# Editing an antibody Fv against the HTH domain of RNA polymerase subunit delta

The target is the HTH HARE-type domain of the probable DNA-directed RNA polymerase subunit delta from Pediococcus pentosaceus.

Target sequence: LSMIEVAHAILAKSGEPMAFVDLANAVQSYLDKTDEEFRNRLSQFYTDLNVDGSFISLGENTWGLRTW

Starting Fv, numbered sequentially along each chain: VH: QLQLQESGPGLVKPSETLTLTCTVSGGSVSDSSYIWVWIRQPPGKGLEWIGHIAINGNTNYNPSLKSRVTVSVDTSKNQFSLKLNSVAATDTALYYCARALLEDMHGDDTIWGQGTLVTVSS VL: QSALTQPASVSGSPGQSITISCTGTSSDVGVYGDVSWYQQHPGKAPELMIYKDSERASGVSDRFSGSKSGNTASLTISGLQAEDEADYYCSSFNIAMHLVFGGGTKLTVL

Backbone model:
């Protein structure tokens, strides 16, 4: 599973908006990535959130799903 | 050639709202590949990031300023803007707009405007 | 108020190497930080020199190199030249996707 697919599932299960750092940490934990592995992927994850139409920003880097 | 040009008042009174606009030419503010950034530099001092916005509306603001800052995009005018509320003398600075590549936010494709000086004075 | 700590000034003679340090937290510089370095000549906008800790921006001389160890990033300039005299800023794109800057270092070439 990609980080973006995991993020979608986490938001769908939680049903609540999440700040970027909290969402990113939850994704890291789910994928069991070391801090070094996660850091190498973090900027791409941020990019993917900003360009993926399934996600909506609620301002100040806080994320939810567009279907809500 | 993409160019960024800041515009706005050179002088603002304390407690008022500073509004600056960055006009994008030779490219589009709607390009989802980029973020649109405001940075400032008080005279004789260092650089301070104010905030940025992506075309999807996602904002990030400097925590020390976030209660006073709004960054927005106007796609019809190909511009993005900074509003800074309740200004004080410490907000006197050279204000830059910039465009950064979303995938590499400090990356090689970063473009800066020339900067515009804003003085806060009674 | 600078999140990143840099020396206020550094000096060197033409042909020498110098290093400018940039220290912050693990979120700003360490494992989670994405460090860049900017050069600023008087009256000019900053120019990107190094990004992603150690990658040179297009057109930047290989005399400029970046590195990071622990919570300290370093810019090394070898073969100093008079035109290297400028202010240098580190910046970080941190874990929260916030851009933070160091206080700047004035490099004097003697």

All structures and outcomes here are computed predictions, untested by experiment.

## Step 1: heavy-chain N58W

Heavy-chain N58, in CDR-H2, hydrogen bonds to target Y46, N50, S57 and N61 and rests against S57 and W63. Changing it to tryptophan is computed to be highly unfavorable. No reliable pose emerges, probably because the bulky ring cannot fit where a small amide serves several polar partners. The starting Fv remains the working design.

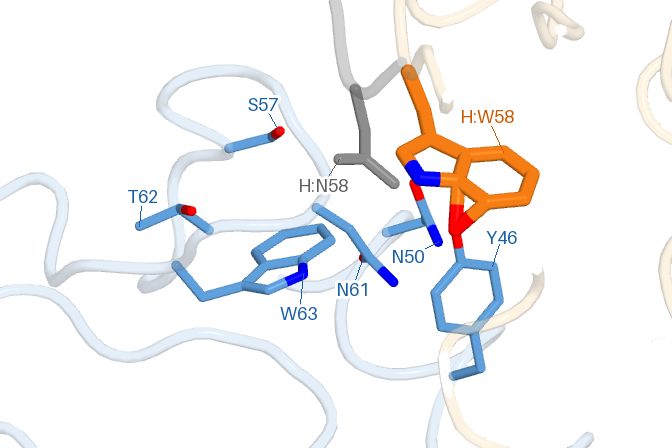
Heavy-chain N58W, with the old side chain in gray, the new one in orange, and target Y46, N50, S57, N61, T62 and W63 in blue. Dashes in these pictures mark polar contacts in a single prediction; the text counts only contacts that most of the models share.

## Step 2: heavy-chain N58F

The same asparagine, with its hydrogen bonds around target Y46 and S57, now becomes phenylalanine. This ranks far worse, and again the complex cannot be placed with confidence. Even the smaller ring seems too much for this site, and it has no polar group to replace the amide.

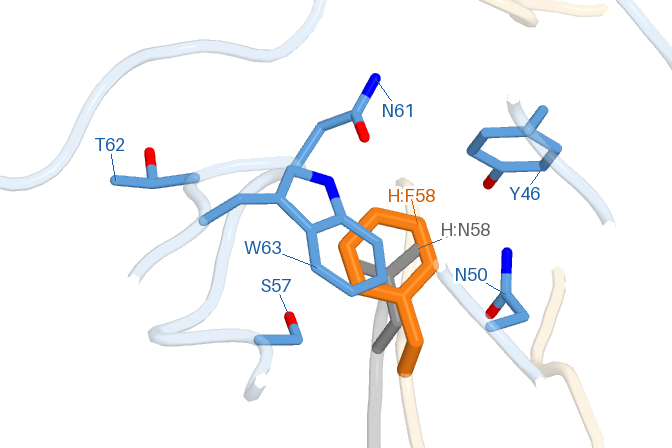
Heavy-chain N58F among target Y46, N50, S57, N61 and W63.

## Step 3: light-chain V35L

Light-chain V35, in CDR-L1, has no consistent contact with the target. Leucine here is expected to help, and it enters the working design. It makes no lasting contact either, but the backbone of heavy-chain E103 gains a hydrogen bond to target S43. The larger side chain may act indirectly, by adjusting how the antibody's loops sit.

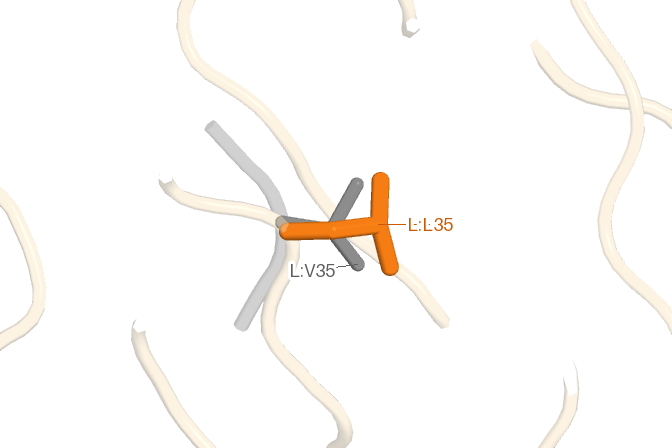
Light-chain V35L, with no target residue near enough to show.

## Step 4: heavy-chain N56T / light-chain I95L

Heavy-chain N56, in CDR-H2, hydrogen bonds to the side chain and backbone of target N50, while light-chain I95, in CDR-L3, lies against target L42. Replacing them with threonine and leucine comes out far behind in the prediction.

T56 keeps the side-chain bond but not the backbone one, and L95 touches target V21 as well as L42. Heavy-chain T59 also loses its backbone pairing with target E60. A loosened CDR-H2 may be the cost, though neither edit can be blamed alone.

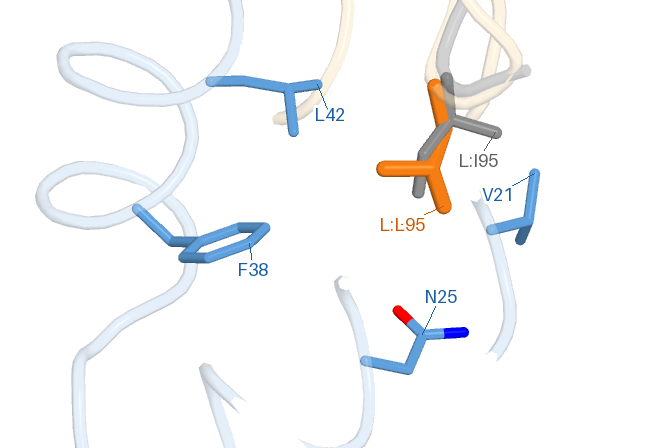
Light-chain I95L beside target V21, N25, F38 and L42.

## Step 5: heavy-chain H106Y / light-chain G30E

Tyrosine replaces heavy-chain H106, a CDR-H3 residue with no persistent target contact, and glutamate replaces light-chain G30, which grazes target R39 from CDR-L1. The pair ranks better and is carried forward.

Neither new residue touches the target more than its predecessor. Elsewhere, heavy-chain H52 gains a hydrogen bond to target Y46 and light-chain M97 reaches target S43, while heavy-chain N56 and N58 give up some contact. A negative charge near R39 is plausibly useful, but its effect cannot be separated from the tyrosine's.

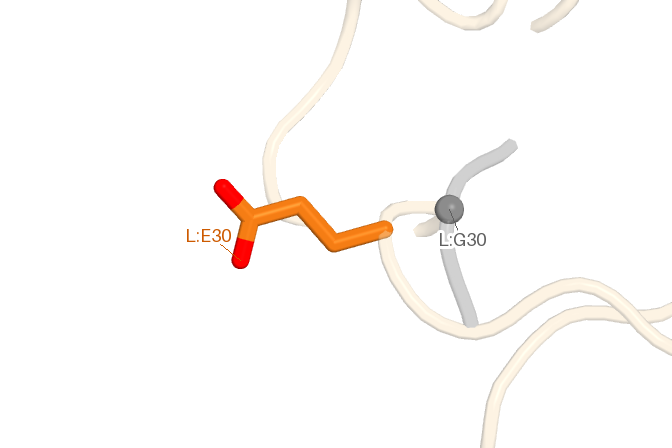
Light-chain G30E, with no target residue within drawing range.

## Step 6: heavy-chain N60S/E103Y

Heavy-chain N60, in CDR-H2, sits against target N61, and heavy-chain E103, in CDR-H3, only brushes target T47. With serine and tyrosine in their places, the Fv is expected to be a much weaker binder.

Y103 now leans on T47, but S60 hardly reaches target Y46 and N61, and light-chain M97 leaves target S43. The new aromatic contact apparently does not make up for what is lost.

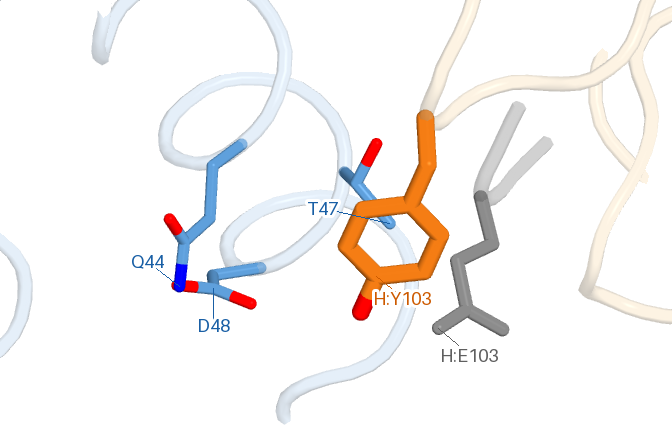
Heavy-chain E103Y near target Q44, T47 and D48.

## Step 7: heavy-chain N56S / light-chain A96F

Heavy-chain N56, hydrogen bonded to target N50, becomes serine. Light-chain A96, whose backbone bonds to target N61 from CDR-L3, becomes phenylalanine. Together they are expected to hurt greatly.

S56 misses the backbone of N50, and F96 lies on target V21 without the bond to N61. Despite some new CDR-H2 contacts, heavy-chain N58 and T59 lose bonds to the target backbone at N61 and E60. This suggests that the pair disturbs the hold on that target loop.

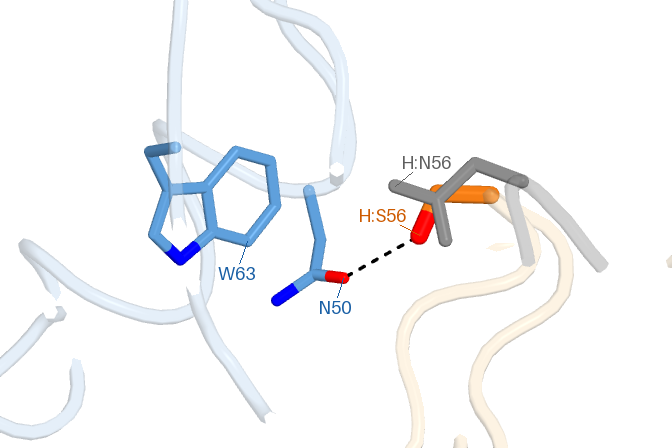
Heavy-chain N56S with target N50 and W63.

## Step 8: heavy-chain N60Q / light-chain V31T

Glutamine lengthens heavy-chain N60, which contacts target N61, and threonine replaces light-chain V31, which skims target R39 from CDR-L1. The variant ranks far worse than the working design.

Q60 still meets N61, and the T31 backbone bonds to R39. However, heavy-chain N58 and T59 again lose bonds to the target loop's backbone, and heavy-chain M105 comes off target Y46. The longer amide may push CDR-H2 out of position, although its effect is not isolated.

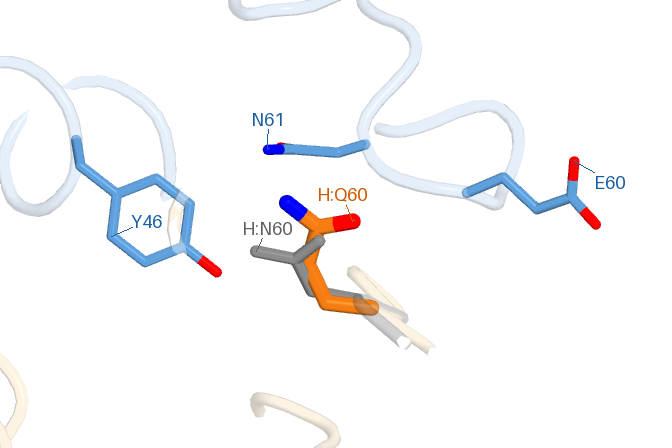
Heavy-chain N60Q next to target Y46, E60 and N61.

## Step 9: heavy-chain L102F/M105L

In CDR-H3, heavy-chain L102 covers Y46, T47 and N50 on a target helix, with a backbone bond to T47, and heavy-chain M105 also touches Y46. Substituting phenylalanine and leucine is computed to be strongly unfavorable.

Both new residues keep those partners. Light-chain V31 gains contact with target D35, but light-chain I95 and M97 lose target V21 and S43, respectively. Reshaping CDR-H3 may therefore shift how CDR-L3 meets the target.

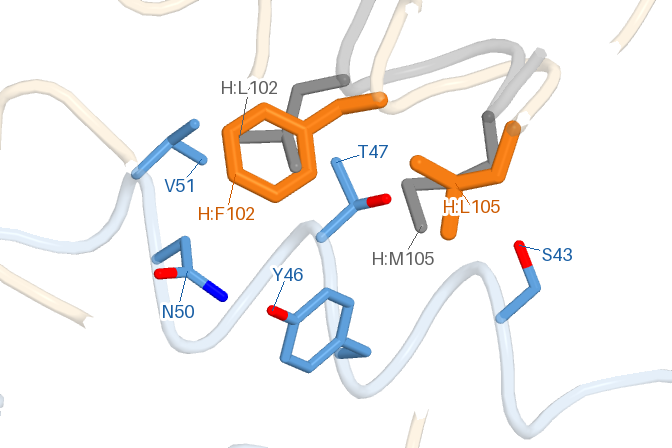
Heavy-chain L102F/M105L against target S43, Y46, T47, N50 and V51.

## Step 10: heavy-chain M105L

Here heavy-chain M105, resting on target Y46, becomes leucine with no accompanying edit. It comes out behind in the prediction, though by less than the preceding pair.

L105 still contacts Y46 and CDR-H2 gains some contact, yet light-chain M97 again loses target S43. In this background, branched leucine may fit less easily than flexible methionine. The comparison also suggests that L102F adds to the cost in step 9.

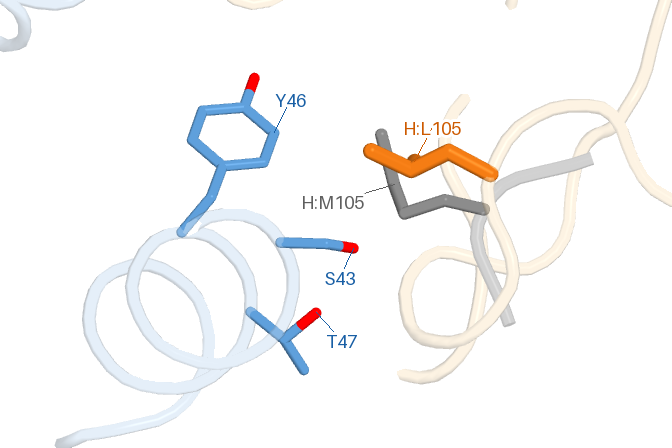
Heavy-chain M105L beside target S43, Y46 and T47.

## Step 11: heavy-chain N58Y/N60L

Heavy-chain N58, bonded to target Y46, N50, S57 and the N61 backbone, becomes tyrosine, while heavy-chain N60, against target N61, becomes leucine. The result ranks far worse and yields no trustworthy pose. Since rings at position 58 do the same on their own, the tyrosine is probably enough to explain it.

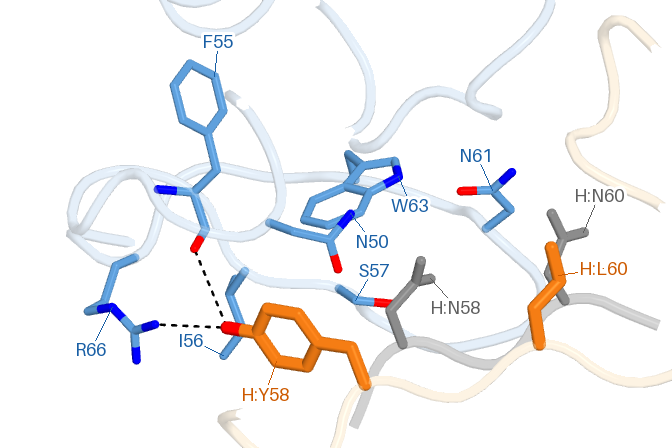
Heavy-chain N58Y/N60L with target residues including N50, S57, N61 and W63.

## Step 12: heavy-chain A54V / light-chain N94D

Heavy-chain A54, in CDR-H2, makes only glancing contact with target N50, as light-chain N94, in CDR-L3, does with target L42. With valine and aspartate there, the Fv is expected to be a stronger binder, and both edits join the working design.

The contacts are essentially unchanged and do not explain the gain. Valine might steady its loop, or aspartate might suit the positive charge of target R39 from a distance.

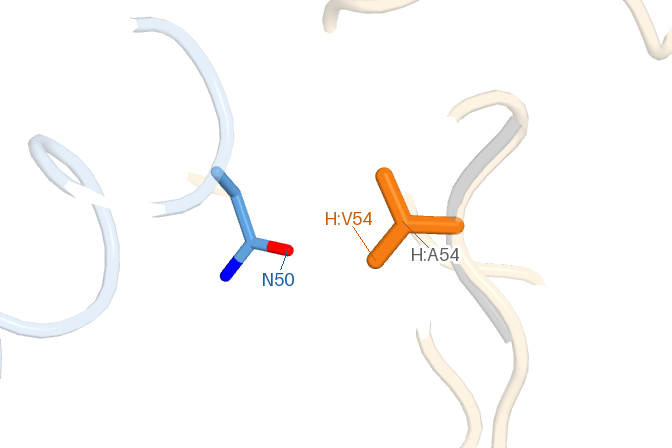
Heavy-chain A54V near target N50.

## Step 13: light-chain I95L

Light-chain I95, which now rests on target V21, is changed to leucine by itself. The prediction is about level, so isoleucine stays. L95 lightly touches target F20, V21, R39 and L42. The position seems to tolerate either isomer, so the loss in step 4 may reflect the partner edit, the combination or the earlier background.

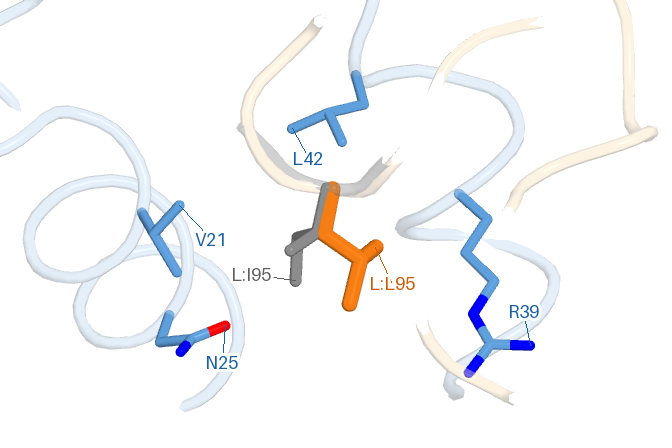
Light-chain I95L among target V21, N25, R39 and L42.

## Step 14: heavy-chain M105L

Leucine again replaces heavy-chain M105 against target Y46, now with the step 12 edits present. It ranks about the same as the working design and is not adopted. L105 only grazes Y46, and light-chain Y32 loses contact with target R39. These changes do not explain why the earlier penalty disappears, but the edit's cost seems to depend on the surrounding sequence.

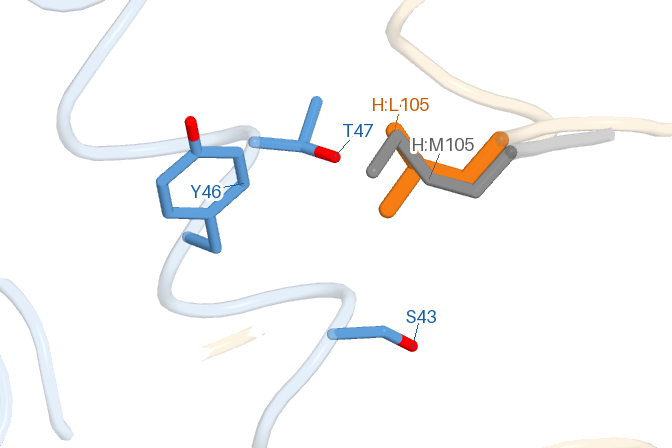
Heavy-chain M105L with target S43, Y46 and T47.

## Step 15: heavy-chain N60L / light-chain A96T

Heavy-chain N60 lies against target N61, and the backbone of light-chain A96 hydrogen bonds to the same residue. Changing them to leucine and threonine is expected to hurt badly.

L60 keeps its contact, and heavy-chain N58 gains a bond to N61, but T96 trades its backbone bond for contact with target V21. As in step 7, a larger residue at 96 may displace that backbone, though removing the amide at 60 could also matter.

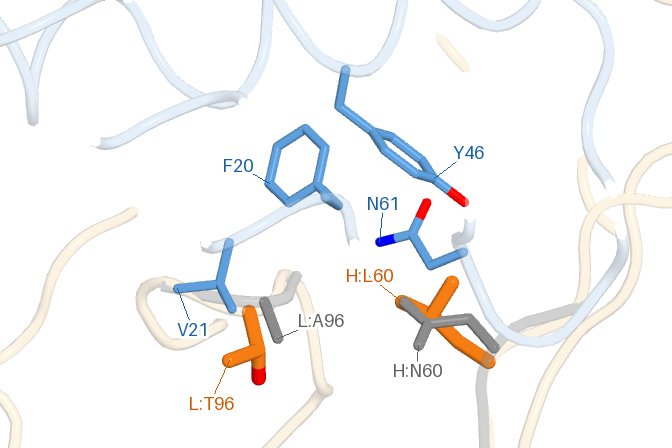
Light-chain A96T and heavy-chain N60L near target F20, V21, Y46 and N61.

## Step 16: light-chain V31E

Light-chain V31, in marginal contact with target R39, becomes glutamate. The edit is computed to be roughly neutral and is left out. The backbones of E31 and light-chain F93 now hydrogen bond to R39, but the new carboxylate forms no salt bridge. With light-chain E30 already paired to that arginine, another acid may have little to add.

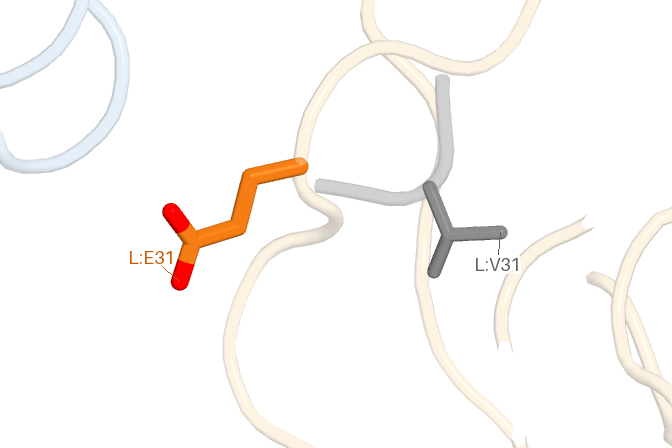
Light-chain V31E, with the old binder overlaid on the new pose and no target residue close enough to draw.

## Step 17: light-chain D94Y/M97L

Light-chain D94 just reaches target L42, while light-chain M97 spreads across target F20, L42, S43 and Y46. Tyrosine and leucine at these CDR-L3 positions come out far behind in the prediction.

Y94 finds no stable partner, and L97 misses S43. Some contacts appear elsewhere, but the losses include the backbone pairing of heavy-chain T59 with target E60 and the salt bridge from light-chain E30 to target R39. Leucine's shorter reach, the swap of an acid for a ring, or both could be responsible.

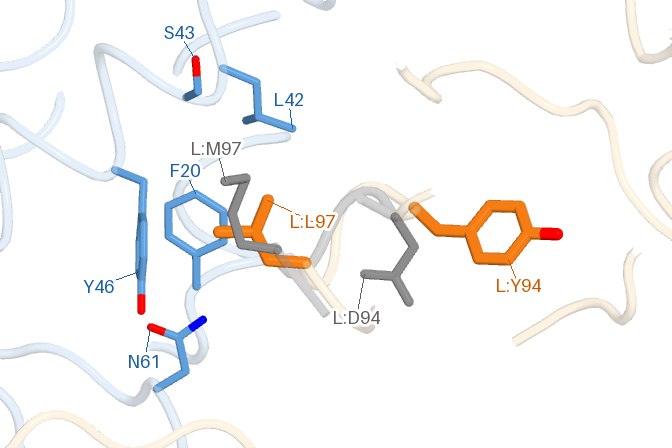
Light-chain D94Y/M97L by target F20, L42, S43, Y46 and N61.

## Step 18: heavy-chain N56T / light-chain V31Y

Threonine replaces heavy-chain N56, which hydrogen bonds to target N50, and tyrosine replaces light-chain V31 at the edge of target R39. The ranking hardly moves, and the working design stands.

T56 and Y31 only brush those residues, and light-chain E30 loses its salt bridge to R39. Either these polar contacts are dispensable here, or the tyrosine compensates in a way the contacts do not show.

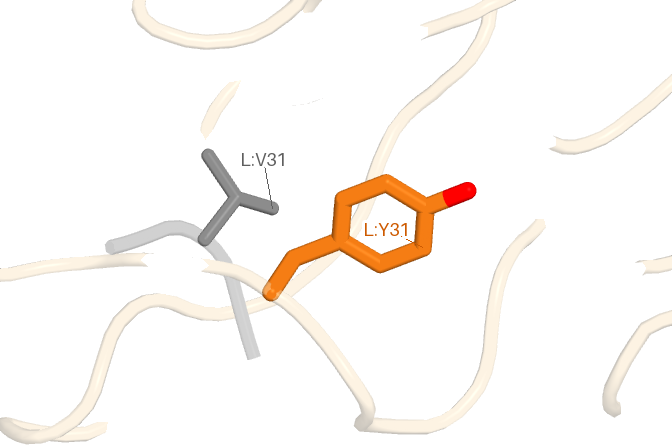
Light-chain V31Y, with no target residue near enough to appear.

## The final design and what the predictions favor

The best design is that of step 12, which ranks far better than the start and has a confidently predicted interface. It carries heavy-chain A54V/H106Y and light-chain G30E/V35L/N94D.

Final sequence: VH: QLQLQESGPGLVKPSETLTLTCTVSGGSVSDSSYIWVWIRQPPGKGLEWIGHIVINGNTNYNPSLKSRVTVSVDTSKNQFSLKLNSVAATDTALYYCARALLEDMYGDDTIWGQGTLVTVSS VL: QSALTQPASVSGSPGQSITISCTGTSSDVEVYGDLSWYQQHPGKAPELMIYKDSERASGVSDRFSGSKSGNTASLTISGLQAEDEADYYCSSFDIAMHLVFGGGTKLTVL

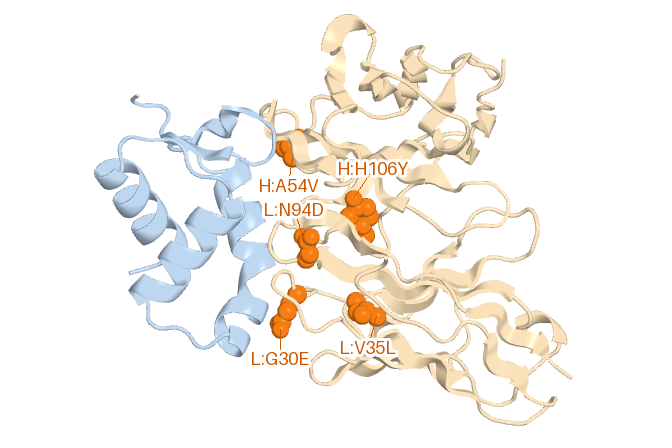
The final complex, with the target in pale blue, the binder in pale orange and side chains that differ from the start as orange spheres.

The predictions favor a compact, polar CDR-H2. Heavy-chain N58 bonds to target Y46, N50, S57 and N61, heavy-chain H52 adds a bond to Y46, and the heavy-chain T59 backbone pairs with the target loop at E60 and N61. Beside this network, they favor nonaromatic, hydrophobic side chains on the target's helical face: heavy-chain L102 and M105 around Y46, and light-chain M97 across F20, L42, S43 and Y46.

The predicted gains come from positions with little or no direct contact. They include acids at light-chain 30 and 94, toward target R39 and L42, although each arrives with a partner edit. Light-chain 31 and 95 and heavy-chain 56 and 105 tolerate certain changes in the final background, without benefit.

The clearest thing to avoid is an aromatic ring at heavy-chain 58. The predictions also favor keeping asparagine at heavy-chain 60 and alanine at light-chain 96, on either side of target N61, though that evidence comes only from paired edits. Every variant that loses the backbone pairing of heavy-chain T59 with target E60 ranks far worse, even when it adds contacts elsewhere.